# A minibinder for a HEPN domain protein, swap by swap

The target was a HEPN domain-containing protein from an unclassified Anaerolineae bacterium, possibly a single domain of a longer chain.

Target sequence: MINIEKHVAYWRDTATKDLQFAERLINRDQEIAYGLFFVHLSLEKAIKAHVCKQTKQIPPRIHNLLALAKLGEVGLSQEQRDYCTKMNLYNIEGRYPDMYFPQPSLEKAQEYLATAKEMITWLLNQL

Its binding site was largely helical, with aromatic residues (Y10, W11, F21, Y34, F37, F38) among charged ones (D18, R24, E31, K45, R61). The binder was a 64-residue miniprotein with two helices.

Starting binder: MKSIADEIYERLMADLAFDLYGRLAADPGNAEEILEEYGSLAKQIPRFRARVEEFLREREERRQ

Here is the predicted structure of the unmutated complex.
Amino acid sequence: MINIEKHVAYWRDTATKDLQFAERLINRDQEIAYGLFFVHLSLEKAIKAHVCKQTKQIPPRIHNLLALAKLGEVGLSQEQRDYCTKMNLYNIEGRYPDMYFPQPSLEKAQEYLATAKEMITWLLNQL
Amino acid sequence: MKSIADEIYERLMADLAFDLYGRLAADPGNAEEILEEYGSLAKQIPRFRARVEEFLREREERRQ
Repeated sequence: MINIEKHVAYWRDTATKDLQFAERLINRDQEIAYGLFFVHLSLEKAIKAHVCKQTKQIPPRIHNLLALAKLGEVGLSQEQRDYCTKMNLYNIEGRYPDMYFPQPSLEKAQEYLATAKEMITWLLNQL
Repeated sequence: MKSIADEIYERLMADLAFDLYGRLAADPGNAEEILEEYGSLAKQIPRFRARVEEFLREREERRQ
């Protein structure tokens, strides 16, 4: 019916591509709000790859990173859970940011990006 | 040359299309409901693109 390996690969690969786009948005374009939206989306997709592999189903359309991690049976540390809670804020009121999206400093955004890179590497290495 | 708004739009539409195709393949008996749901979602992306374009235009005007 559906090809689970194809779907896992899609979520894995586009998580990496979205993170690269987020890095460009933050570091080159200084579009912090849209960059952090894509940081959150990249984390979501990396976790959806685990959900897809674990459940053998298309992941549900959920944007809460902690809920997805539970469905994918991804054992997050407390530090990782705290980070995901913070990053959930950047999917504000649905999937798309508004014009008045609260923006951290560039330095804080770069910190969030670096943490996302570490977490996504950790997530994807376990697939 | 692609604008930031175009690049965002293309990525979100590609994700939606992939997800739609997978949902239709996994549950063909509910195709009408699936298409209606994803049609509604697709309409949000053009609105989001328009908002991004407006935001970038306003920032450019302030810099000039």

Structures and outcomes alike were computed, so a model, not an assay, decided each comparison. Each step altered the baseline, meaning the best design so far. Swaps were always in the binder, and target residues are labelled as such.

## Step 1: F to I at position 18, A to L at position 25

In the first helix, F18 rested against target H7 and Y10, while A25 grazed target M1 and I2. The variant was predicted to bind far less avidly than the baseline. It could not be placed reliably on the target. Losing the aromatic ring was a plausible cause, though the larger leucine could have contributed.

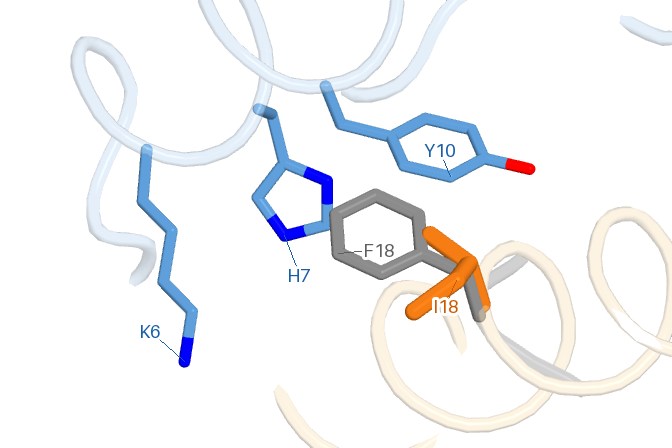
F to I at position 18 near target K6, H7 and Y10, with the old side chain gray, the new one orange and target residues blue. These views use one predicted model apiece and draw its polar contacts as dashes; only those that persist from model to model count as bonds in the text.

## Step 2: A to G at position 14

A14, in the first helix, only brushed target Y10. Predicted binding was on par with the baseline. Glycine brushed Y10 too, suggesting that the methyl group added little. Elsewhere, A25 gained a backbone hydrogen bond with target M1 and F48 met target I92, but the swap was not kept.

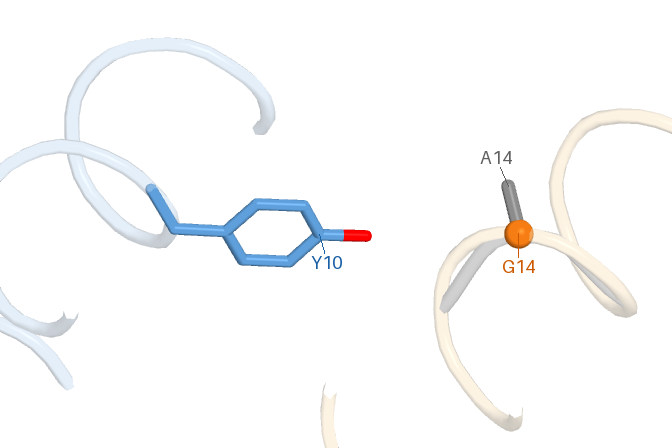
A to G at position 14, beside target Y10.

## Step 3: F to D at position 18

This swap alone replaced the ring lying against target H7 and Y10. The variant ranked far below the baseline for predicted binding, and no trustworthy complex emerged. Since neither aspartate nor the earlier isoleucine variant had fared well, this patch probably favored a broad aromatic face.

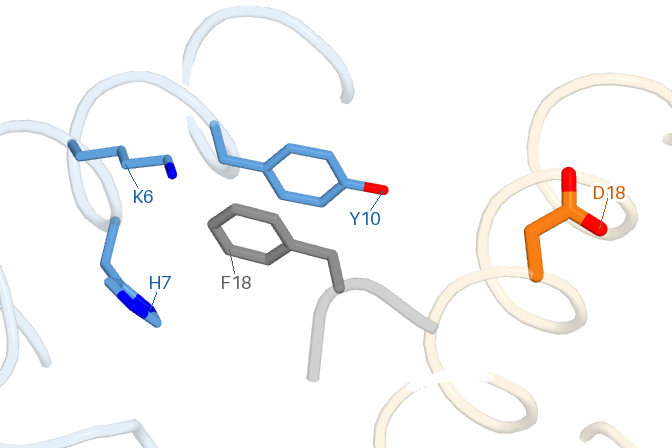
F to D at position 18, laid onto the earlier design's pose, with target K6, H7 and Y10.

## Step 4: R to V at position 11

R11, in the first helix, formed a salt bridge with target D18 and leaned on target F21 and F38. The variant was expected to bind about as avidly as the baseline, which stayed in place. Valine retained only the F38 contact, so the salt bridge appeared dispensable.

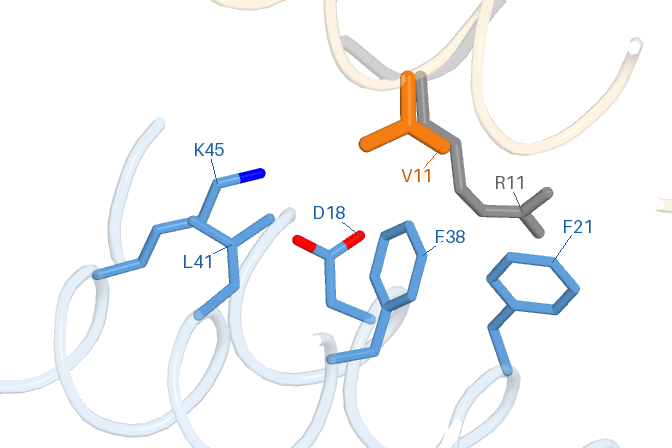
R to V at position 11, with target D18, F21, F38, L41 and K45.

## Step 5: D to N at position 15, L to F at position 41, F to L at position 48

D15 hydrogen-bonded to target Y10 and paired with target K45, despite the like charge of target D18 nearby. In the second helix, L41 touched target R61, and F48 touched target Y34 and Y96. Modelled binding was far looser than the baseline's, and the binder's placement was uncertain. Asparagine cannot form a salt bridge, but the two changes in hydrophobic shape could equally have been responsible.

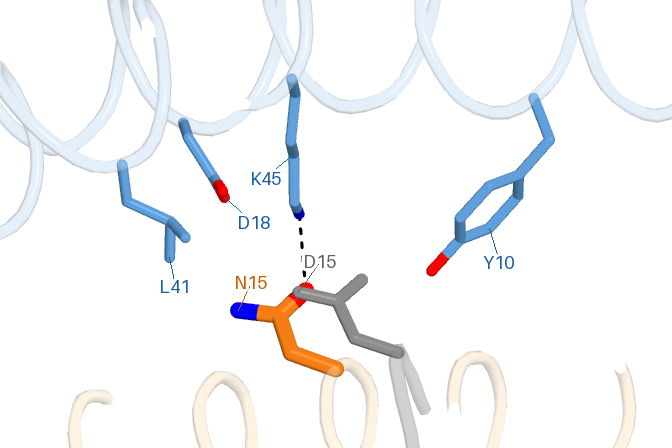
D to N at position 15, with target Y10, D18, L41 and K45.

## Step 6: R to E at position 51

R51, in the second helix, made only glancing contact with target M99. The variant ranked higher for predicted binding and became the baseline. Glutamate settled against target P97. The shorter, negative side chain may have suited a stretch that included target R95, although no new salt bridge appeared.

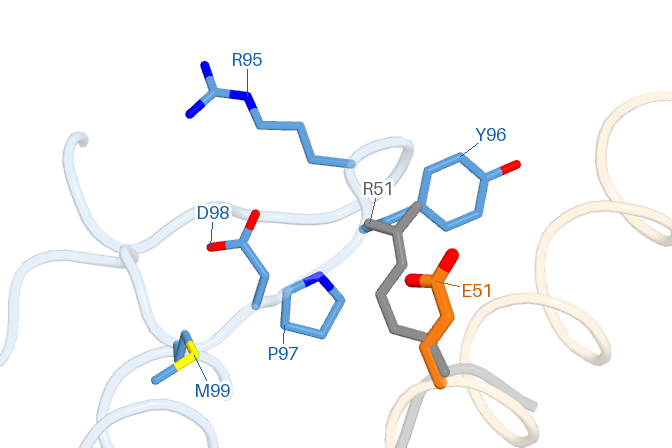
R to E at position 51, with target R95 through M99.

## Step 7: V to I at position 52

V52, in the second helix, sat against target Y34. The variant was predicted to bind less avidly than the baseline. Isoleucine made no lasting contact, and F48 also lost Y34. The extra carbon may have shifted how the helix sat in this particular design.

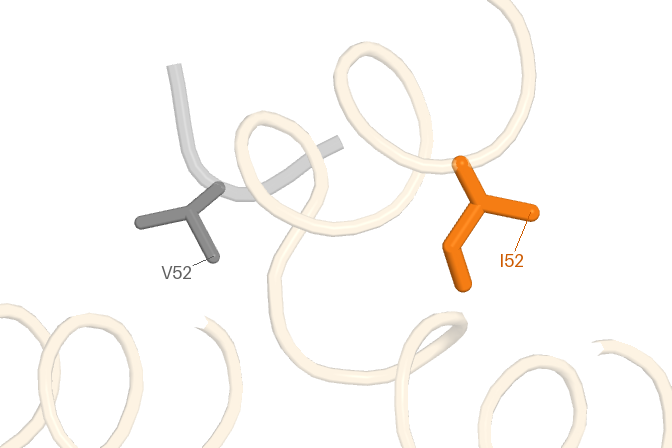
V to I at position 52, with the old binder laid onto the new pose and no target residue close enough to draw.

## Step 8: D to E at position 19, V to I at position 52

D19, in the first helix, skimmed target W11, I58 and R61, while V52 touched target Y34. Binding was computed to be looser than the baseline's. Yet the longer glutamate lay against W11 and formed a salt bridge with R61, and isoleucine retained Y34. These contacts did not explain the decline.

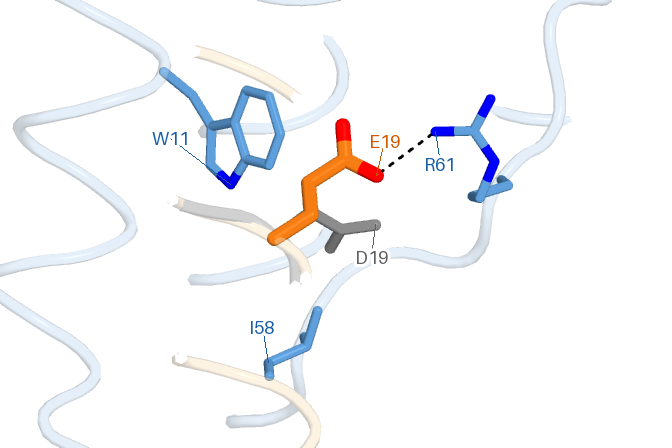
D to E at position 19, with target W11, I58 and R61.

## Step 9: S to T at position 3, R to K at position 59, E to R at position 60

R59, late in the second helix, paired with target E31, whereas S3 and E60 had no regular partners. The variant ranked level with the baseline for predicted binding and was set aside. Lysine kept the salt bridge and hydrogen-bonded to the backbone of target Q30, while L56 reached E31. Positions 3 and 60 stayed unengaged. Either positive side chain seemed adequate at 59.

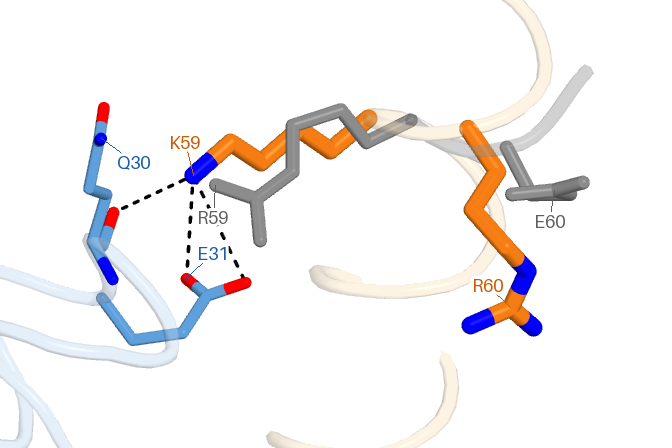
R to K at position 59 and E to R at position 60, with target Q30 and E31.

## Step 10: D to E at position 19, F to D at position 55

D19 lightly touched target W11, I58 and R61, and F55, in the second helix, lay against target Y34. The variant was expected to bind more avidly and became the baseline. E19 again engaged W11 and R61, while D55 hydrogen-bonded to target Y34 and Y96. Tyrosine hydroxyls are good donors to a carboxylate, which may have helped, but neither swap was tested alone.

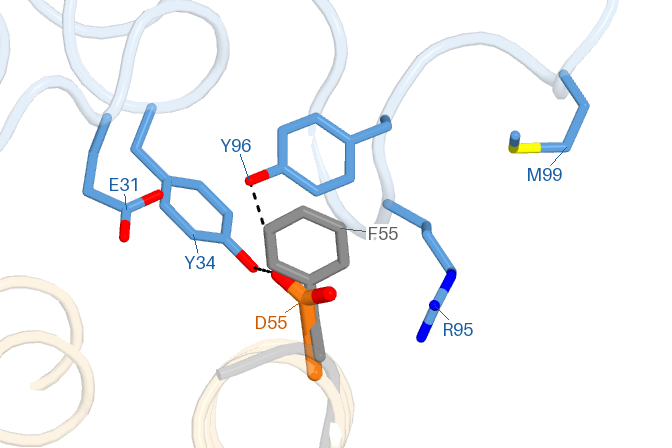
F to D at position 55, with target E31, Y34, R95, Y96 and M99.

## Step 11: N to R at position 30, S to A at position 40

Neither N30, in the connecting loop, nor S40, in the second helix, consistently touched the target. Modelled binding matched the baseline's, which was retained. The replacements made no lasting contacts either, which probably explained the indifference.

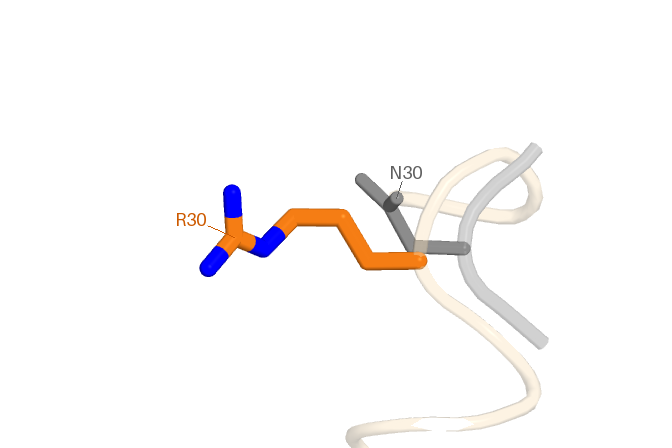
N to R at position 30, with no target residue close enough to draw.

## Step 12: E to A at position 7, F to L at position 48, V to F at position 52

E7, in the first helix, touched target F21 and paired with target R24. F48 now only grazed target F37 and R95, and V52 met target Y34. The variant ranked far lower than the baseline for predicted binding. A7 kept F21 but lost the salt bridge, L48 disengaged, and F52 touched Y34 and target I92. Binder R11 also came close to R24, so repulsion may have compounded the lost contacts.

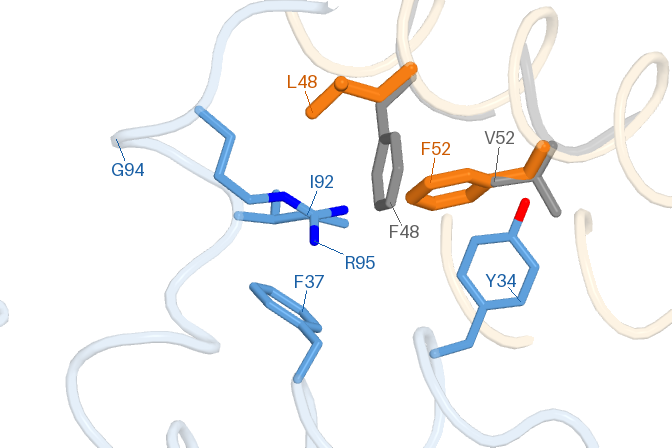
F to L at position 48 and V to F at position 52, with target Y34, F37, I92, G94 and R95.

## Step 13: A to E at position 25

A25 just reached target I2. The variant was predicted to bind about as avidly as the baseline and was not kept. Glutamate made fuller contact with I2, but gained no charged partner, perhaps explaining the lack of benefit.

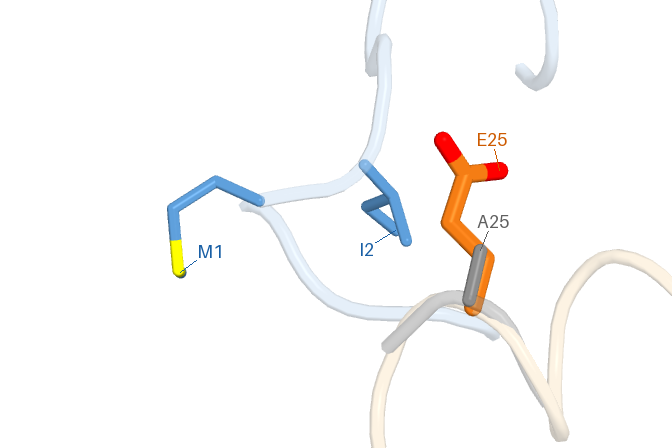
A to E at position 25, with target M1 and I2.

## Step 14: V to I at position 52, E to R at position 58

V52 rested on target Y34, while E58, further along the helix, had no stable partner. Computed binding was comparable to the baseline's, so neither swap was retained. Isoleucine held Y34 and arginine stayed unengaged. Any cost of isoleucine apparently depended on the surrounding design.

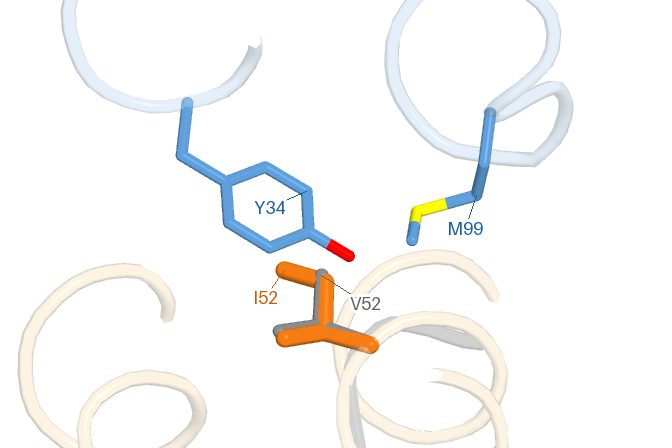
V to I at position 52, with target Y34 and M99.

## Step 15: I to V at position 8, R to F at position 59

I8, in the first helix, nestled among target F21, Y34 and F38, and R59 paired with target E31. The variant ranked far beneath the baseline for predicted binding. The shorter valine lost Y34 and phenylalanine found no partner, although F48 gained target I92. Looser packing, the missing salt bridge or both could have been responsible.

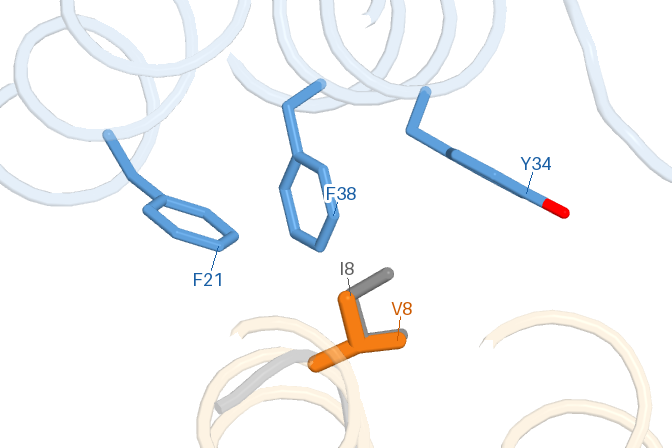
I to V at position 8, with target F21, Y34 and F38.

## Step 16: M to H at position 1, P to G at position 46, V to I at position 52

Binder M1, at the chain's start, and P46, in the second helix, had no persistent contacts, while V52 touched target Y34. The variant was expected to bind more avidly and became the baseline. H1 and G46 remained unengaged, and I52 kept Y34. F48 gained target I92 and E93, while R11 lost its salt bridge with target D18. Removing proline may have let the helix settle differently, but no swap could be credited individually.

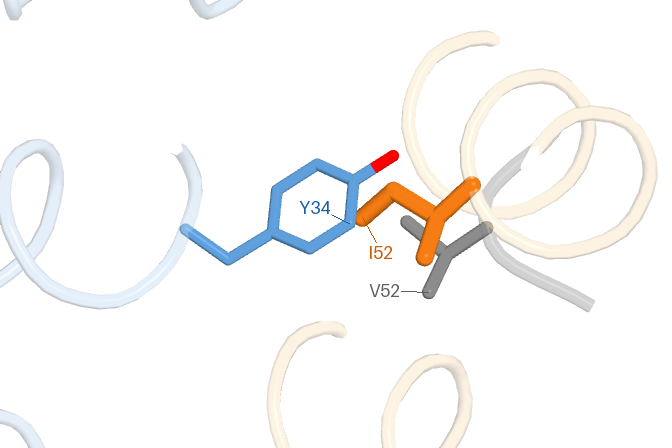
V to I at position 52, beside target Y34.

## The final design

The best design overall carried the swaps from steps 6, 10 and 16. Its predicted binding was far better than the starting binder's, with a confidently modelled interface.

Final binder: HKSIADEIYERLMADLAFELYGRLAADPGNAEEILEEYGSLAKQIGRFRAEIEEDLREREERRQ

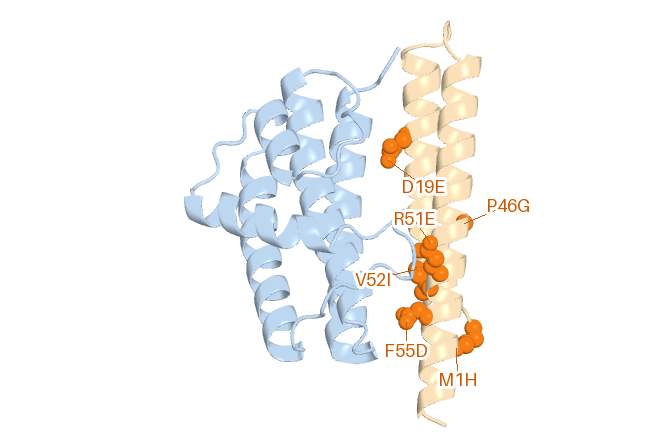
The final complex, with the target pale blue, the binder pale orange and side chains that differ from the start as orange spheres.

## What this target wants from a binder

In the first helix, the predictions favored an aromatic ring at position 18 against target H7 and Y10, and isoleucine at 8 among target F21, Y34 and F38. Acidic residues at 7, 15 and 19 paired with target R24, K45 and R61, respectively. Position 11 tolerated valine.

In the second helix, they favored glutamate over arginine at 51. The best design also had phenylalanine at 48 against target F37, I92 and E93, isoleucine at 52 and aspartate at 55 against target Y34, and a positive charge at 59 facing target E31. Isoleucine at 52 ranked lower when tried alone, so its value seemed to depend on context.

The clearest thing to avoid was aspartate in place of F18. The predictions also disfavored designs that shrank I8 or F48, or removed the charge at 7, 15 or 59, though each of those swaps came with others and none was shown to be responsible by itself.